User: The target is a polyketide cyclase from Branchiibius.

Target sequence: MADKPTPNNLQAEIEVDAPPEKVWALVSDLPAMARWSPQTFKTFLRGSGKGAKMININKAGWRIWPTTSMIKDFEPNTRLMFKVRENKARWSYDLEPLDGGSRTKIVETRDVSGGTSGISHFLIDKFFGGNSKFESVLQTDMNKTLQRIKTEVEAS

Starting binder: EAAKEIVKSAKEFVATLDEEQRKEVAKTLEKYAEELKKKINSKEKLFSYFILLLMIYLLKFYPKKN

Predicted complex (target, then binder):
């Protein structure tokens, strides 16, 4: 066996007409993740900041499944990162001030460079038709997430 | 084979949760399972429904750390 398929890291970005503090107020409100993440049906949080435990009921179409995550980076107005236990993915939201801090660039990243679990690969094959289709759905959902964040922040 | 790995993964997830977390997750999954049951029109949905029932059972009865 020469090589295994390697999952791809994914990234999306958007610019928001609001300062990083306002964007952070929404993004860091982890119990309300379903408001800004189309992949999330419901979130439970225990603790706060770095080291907090997050339980997500994830959704893809009619499919749902739970995961647990730990908050690894929680840098106000700058960076949120959490690592999903079940598939080892690292999700991050980086906020870059623009135009002297009046606007914000949000970069959303799903980092799987450390690999993913074998059970994740099996389930992706059986329920999504393969990793390529799964990643395409994720890229679309990541773009929707950023647009929801932008819409919510700019309306408030 | 696939069923065994799914059961193992479900047990591992439940083992990470305390009693309060298990109750909250179970309540959420029960509500969704009731809605999914009404919409079962494929083998894939039926399979998913039974996986939800398995998860709910484990959340309620799988041995706790204490």
């Amino acid at each position: 066996m020469a090589d295994k398929p390697t999952p791809n890291n994914l990234q999306a970005e958007i610019e928001v007409d609001a300062p990083p503090e306002k964007v952070w107020a929404l993004v860091s409100d982890l119990p309300a993740m379903a408001r800004w993440s189309p992949q999330t049906f419901k979130t439970f949080l225990r603790g706060s900041g770095k080291g907090a435990k997050m339980i997500n009921i994830n959704k893809a179409g009619w499919r749902i499944w739970p995961t647990t995550s730990m908050i690894k980076d929680f840098e106000p107005n700058t960076r949120l990162m959490f690592k999903v236990r079940e598939n080892k993915a690292r999700w991050s939201y980086d906020l870059e001030p623009l135009d002297g801090g009046s606007r914000t660039k949000i970069v959303e990243t799903r980092d799987v460079s450390g690999g993913t679990s074998g059970i994740s690969h099996f389930l992706i094959d059986k329920f999504f038709g393969g990793n390529s289709k799964f990643e395409s759905v994720l890229q679309t959902d990541m773009n929707k997430t950023l647009q929801r964040i932008k819409t919510e922040v700019e309306a408030s | 084979e696939a069923a065994k790995e799914i059961v193992k993964s479900a047990k591992e997830f439940v083992a990470t949760l305390d009693e309060e977390q298990r109750k909250e997750v179970a309540k959420t999954l029960e509500k969704y399972a009731e809605e999914l049951k009404k919409k079962i029109n494929s083998k894939e949905k039926l399979f998913s429904y039974f996986i939800l029932l398995l998860m709910i059972y484990l959340l309620k009865f799988y041995p706790k750390k204490n």

Model: All structures and binding outcomes here are computational estimates, and none has been measured.

User: What does E5L/K45Y do to the binder?

Model: Predicted affinity falls sharply. Leu5 only grazes the target's Ile119, as glutamate did, and Tyr45 replaces lysine against the target's Trp62. The larger nonpolar surfaces find no new partners, while the binder shifts and its Leu29 leaves the target's Ile57.

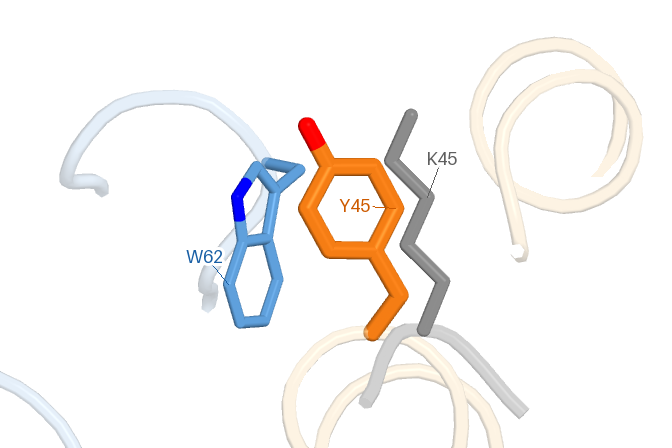
K45Y beside the target's Trp62, with the old side chain gray, the new one orange and target residues blue. These views use one predicted model apiece and draw its polar contacts as dashes; the description keeps to bonds found in a majority of the models.

User: And E5N/L17E/Q21M/M55Y?

Model: This mutant is predicted to be deleterious. Glu17, in the binder's first loop, gains a salt bridge to the target's Lys53, and Met21 adds packing on its Phe44. Asn5 and Tyr55 keep their predecessors' partners, so the contacts leave the decline unexplained.

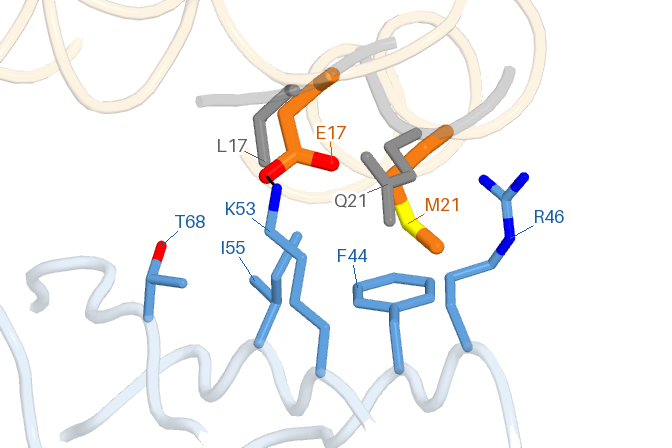
Q21M and L17E with the target's Phe44, Arg46, Lys53 and Ile55.

User: What about T16E/D18W/E24R/K45A?

Model: Predicted affinity drops steeply, and no reliable binding arrangement emerges. The original residues meet the target's Lys53, Arg85, Arg46, Phe44 and Trp62. Tryptophan cannot reproduce the salt bridge from binder Asp18 to Arg46, which is one possible cost.

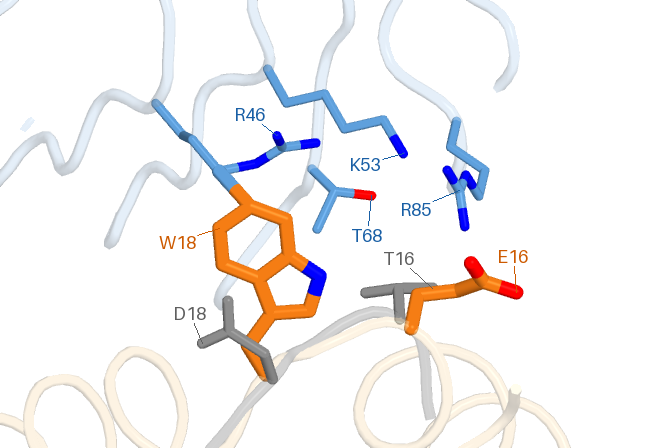
T16E and D18W near the target's Arg46, Lys53 and Arg85.

User: How does V25I/T28V/K45W/S48F fare?

Model: It is predicted to be strongly deleterious, with its placement uncertain. Binder Val25 and Thr28 originally rest on the target's Phe44 and Phe41, and Lys45 and Ser48 on its Trp62. Two new rings beside that tryptophan may crowd it.

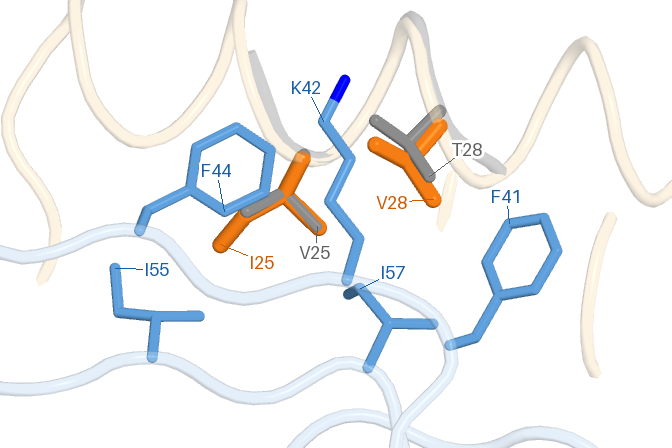
T28V and V25I overlaid on the earlier pose, near the target's Phe41 and Phe44.

User: What happens with E5D/F13Y/T16F/S48M?

Model: Predicted affinity falls. Tyr13 keeps phenylalanine's packing and adds a hydrogen bond to the backbone of target Asn56. Asp5 settles on the target's Ile119, and Met48 reaches beyond its Trp62 to Arg63, Ile64 and Phe127. However, Phe16 trades a backbone hydrogen bond with target Lys53 for one with Arg46, and binder Leu29 loses target Ile57. Extra contacts alone do not ensure improvement.

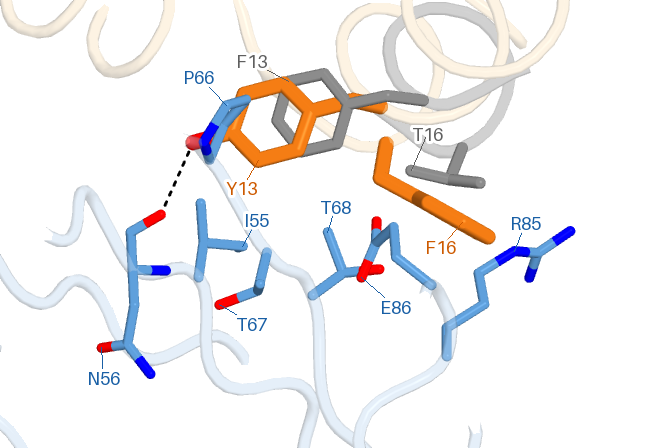
F13Y and T16F with the target's Ile55, Asn56, Pro66, Thr68 and Arg85.

User: And T28M/E44R?

Model: The pair is predicted to be deleterious. Both longer side chains reach further, Met28 from the target's Phe41 to Lys42, and Arg44 from its Trp62 to Lys126 and Gly129. Yet binder Asp18 and Gln21 lose the target's Arg46, and binder Phe13 loses its Thr67, which may outweigh the gains.

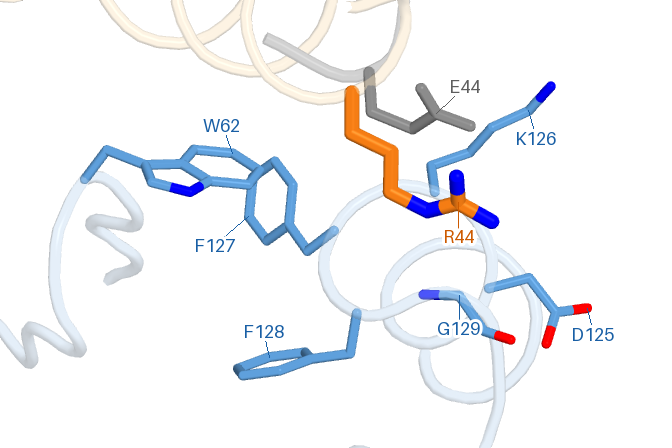
E44R near the target's Trp62, Lys126 and Gly129, with the old binder overlaid on the new pose.

User: What does F13M/E20M/Y32F/L36A do?

Model: Predicted affinity falls substantially. Met13 holds the target's Ile55 and Pro66 but misses Thr67 and Thr68. Phe32, lacking tyrosine's hydroxyl, loses the hydrogen bond to the backbone of target Trp62. Met20 and Ala36 make no lasting contact, and the shifted binder loses its salt bridges to target Arg46.

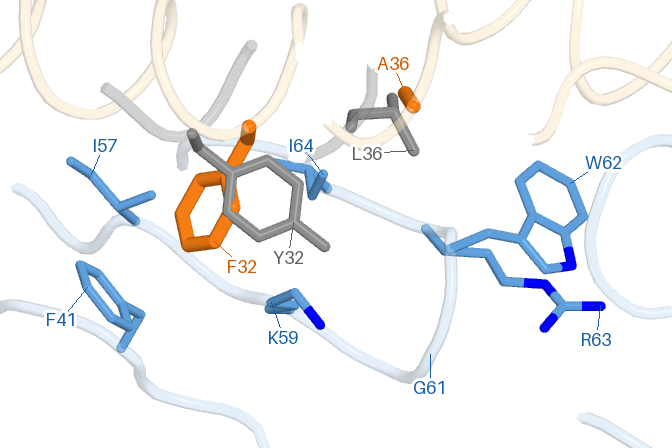
Y32F and L36A near the target's Phe41, Ile57, Lys59, Trp62 and Ile64.

User: How about E12S/E20D/Y32R/M55S?

Model: A large fall in affinity is predicted. Ser12 gains a hydrogen bond to the target's Arg85, but the shorter Asp20 scarcely reaches its Arg46. Arg32 loses the bond to target Trp62, and Ser55 seems too small to replace methionine on target Pro66.

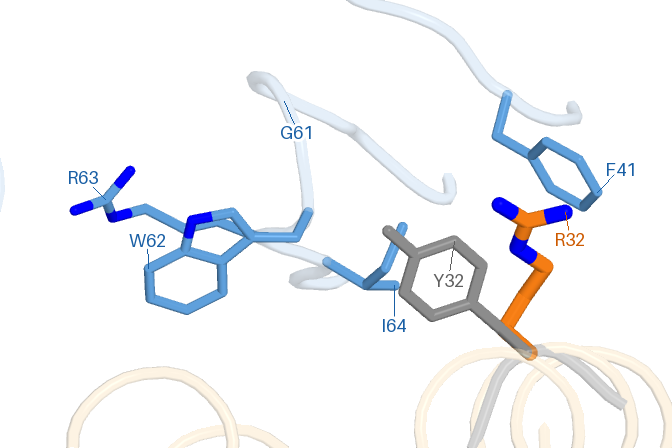
Y32R with the target's Phe41, Trp62 and Ile64.

User: And L17Y/Y32V?

Model: Predicted affinity declines. Tyr17 stays on the target's Ile55 and adds a hydrogen bond to its Thr68. Val32 meets target Phe41 and Ile64 but gives up Trp62, and the binder shifts. Tyrosine's combination of ring and hydroxyl may be hard to replace at binder position 32.

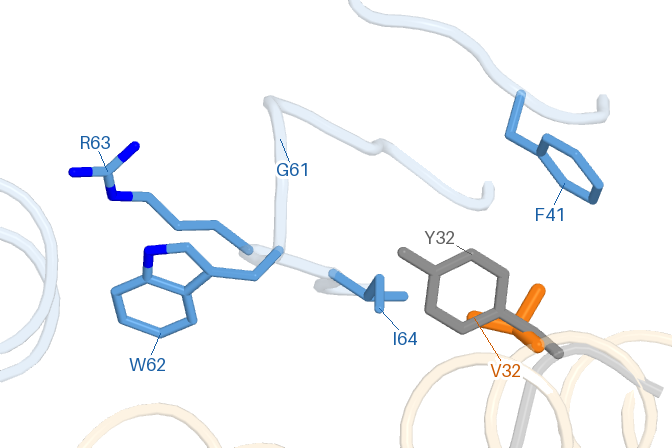
Y32V beside the target's Phe41, Trp62 and Ile64.

User: What comes of L17F/D18S/Q21K/L29F?

Model: It is predicted to be highly deleterious and yields no dependable pose. The edits remove an acid paired with the target's Arg46 and put lysine nearby, possibly causing repulsion. They also enlarge the leucines resting on target Ile55 and Ile57.

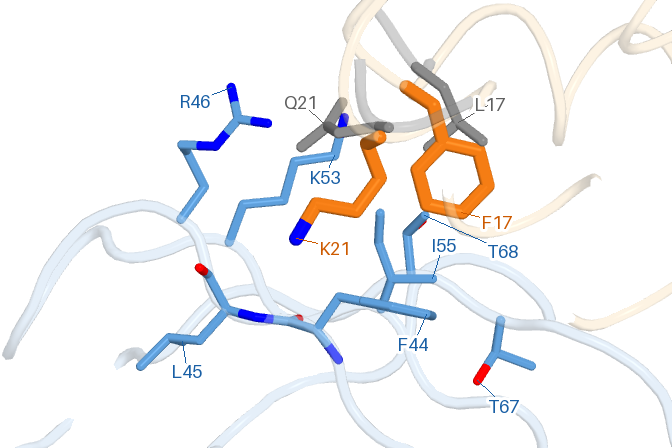
Q21K and L17F overlaid on the earlier pose, near the target's Arg46 and Ile55.

User: What about F13L/E20K/Q21N/L29W?

Model: Predicted affinity plunges, and the binder cannot be placed reliably. Lys20 reverses a charge that paired with the target's Arg46, and Asn21 shortens another of that arginine's partners. Leu13 removes the ring lying on target Pro66, while Trp29 adds bulk where leucine met target Ile57. Any could contribute.

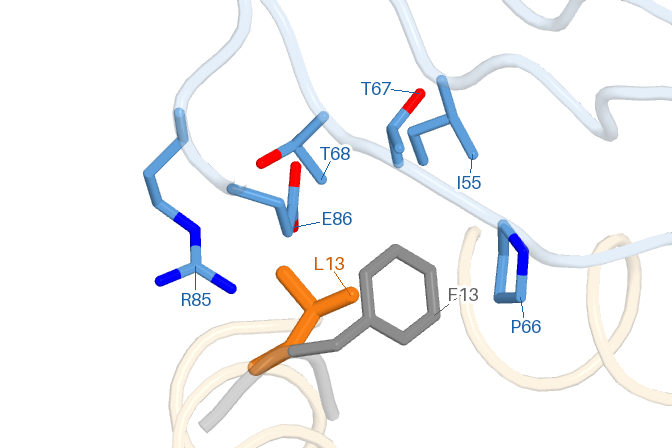
F13L overlaid on the earlier pose, with the target's Ile55, Pro66, Thr67 and Thr68.

User: And Q21R/Y32K?

Model: These edits are predicted to be strongly deleterious, leaving the pose unresolved. Arginine replaces a glutamine lying against the target's positive Arg46, and lysine replaces the ring against its Trp62 and Ile64. Positive charge plausibly suits neither setting.

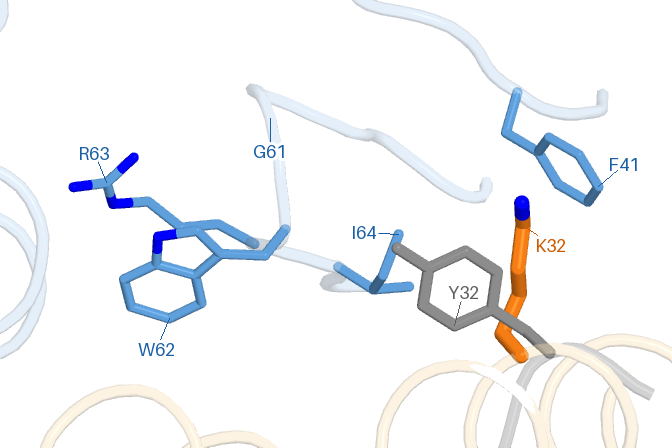
Y32K near the target's Trp62 and Ile64.

User: How does F13Y/L52E do?

Model: Predicted affinity falls a long way, with no trustworthy pose. Binder Leu52, on the third helix, normally covers the target's Ile64, where burying a charge would probably be costly. Tyr13 kept its packing in an earlier mutant, but that one also declined, so it cannot be cleared.

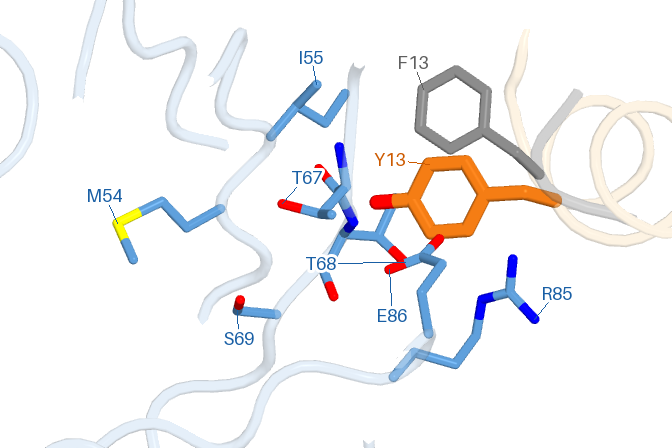
F13Y overlaid on the earlier pose, near the target's Ile55, Thr67 and Thr68.

User: What does E20P/V25G do?

Model: The predicted loss of affinity is large. Pro20 gives up the salt bridge to the target's Arg46, and Gly25 hardly meets the target's Phe44, which valine covered. Both edits may also unsettle the second helix. The binder shifts, and its Phe13 leaves target Thr67 and Thr68.

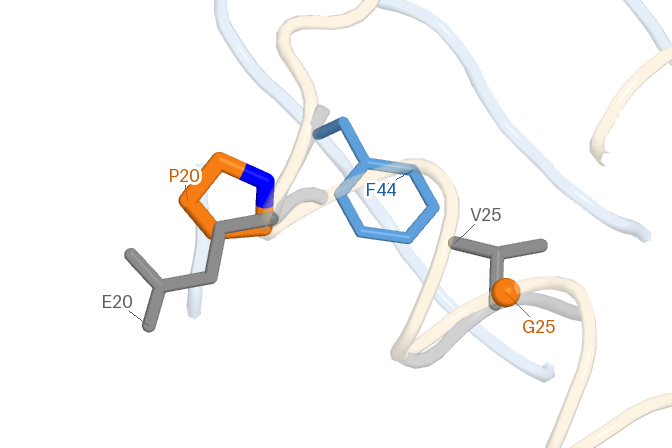
V25G and E20P with the target's Phe44, the old binder overlaid on the new pose.

User: And E12Y/S48L?

Model: Predicted affinity rises, and this mutant replaces the starting binder as the working design. Where Glu12 only brushed the target's Arg85, Tyr12 lies against Arg85 and Glu86 and makes a backbone hydrogen bond with the arginine. Leu48 offers target Trp62 more nonpolar surface than serine did. Either edit, or both, could be responsible.

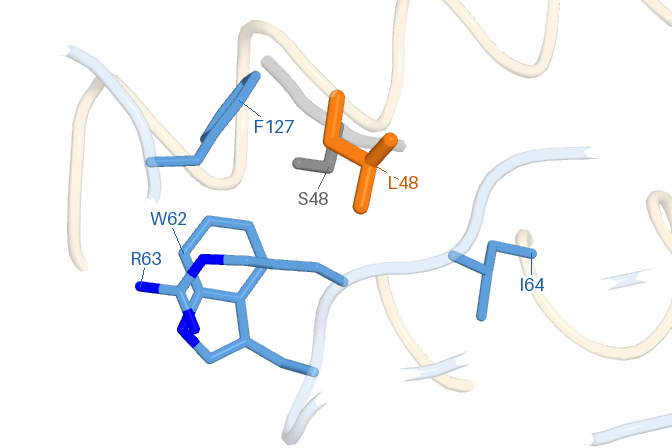
S48L with the target's Trp62, Arg63, Ile64 and Phe127.

User: What about T16G/E24I/E44D/L52R?

Model: Against the new working design, it is predicted to be very deleterious, with no convincing pose. Gly16 removes a side chain that hydrogen bonds to the target's Lys53. Ile24 and Asp44 replace glutamates on target Phe44 and Trp62. Arg52 again puts charge where leucine covered target Ile64, a plausible liability.

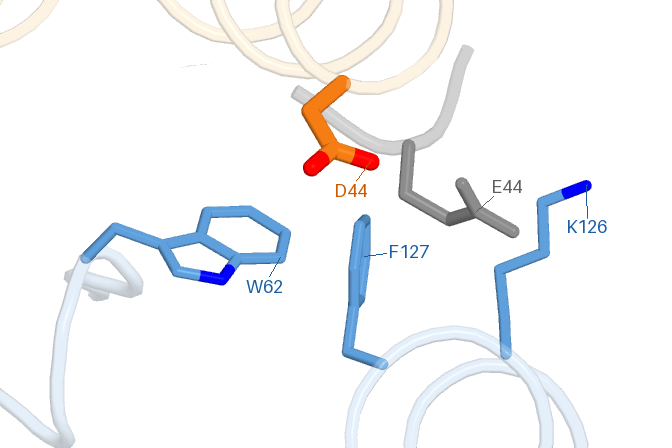
E44D overlaid on the earlier pose, near the target's Trp62, Lys126 and Phe127.

User: And E5A/S9R/L46E/F47M?

Model: This mutant is predicted to be beneficial and becomes the working design. Glu5 and Ser9 only skimmed the target's Ile119. Now Ala5 rests on target Phe122, while the long Arg9 lies along target Glu86, Ile119 and Leu123 and hydrogen bonds to the backbone of Pro66. Met47 keeps phenylalanine's contact with target Phe127 and adds Lys126. Binder position 46 still has no stable partner. Arg9 changes the contacts most, but its effect is not isolated.

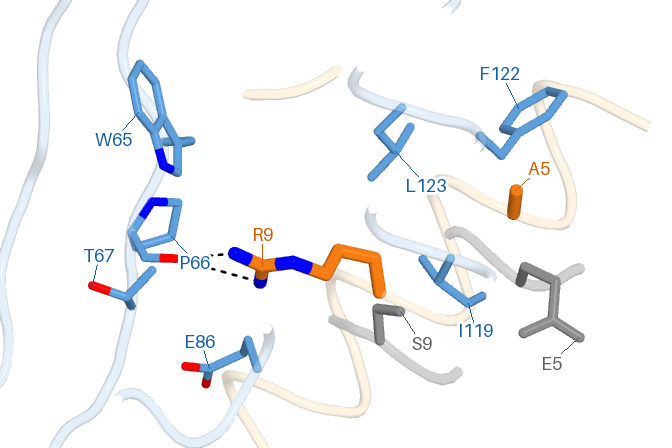
S9R and E5A with the target's Pro66, Glu86, Ile119, Phe122 and Leu123.

User: Which design is best overall?

Model: The working design, carrying E5A/S9R/E12Y/L46E/F47M/S48L. Its predicted affinity is far above the starting binder's, and its interface is modelled with confidence.

Final sequence: EAAKAIVKRAKYFVATLDEEQRKEVAKTLEKYAEELKKKINSKEKEMLYFILLLMIYLLKFYPKKN

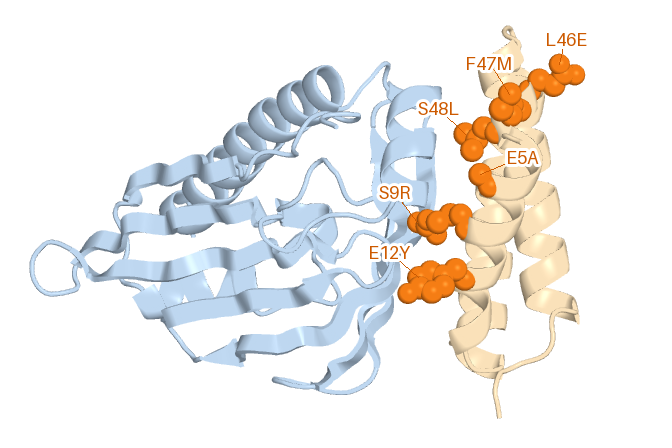
The final complex, with the target pale blue, the binder pale orange and the changed side chains as orange spheres.

User: What does this target want from a binder?

Model: The predictions favor keeping a largely nonpolar core, though every mutant combines edits, so individual preferences are inferred. The binder's Phe13 spans the target's Ile55 and Pro66 to Thr68. Binder Leu17, Val25, Leu29, Leu52 and Met55 cover target Ile55, Phe44, Ile57, Ile64 and Pro66, respectively. Binder Tyr32 supplies both a ring for packing and a hydroxyl for the backbone of target Trp62. Beside the target's Arg46, the favored arrangement is acidic Asp18 with neutral Gln21.

The predicted gains come with filling lightly used edges. On the first helix, that means a small residue at 5, a long hydrogen bond donor at 9 and an aromatic at 12. On the third, it means methionine at 47 and leucine at 48, against the target's Phe127 and Trp62.

The predictions disfavor charge at binder positions 32 and 52, positive residues near the target's Arg46, large rings at binder positions 29 and 45, proline or glycine in the second helix, and new contacts gained at the expense of established ones.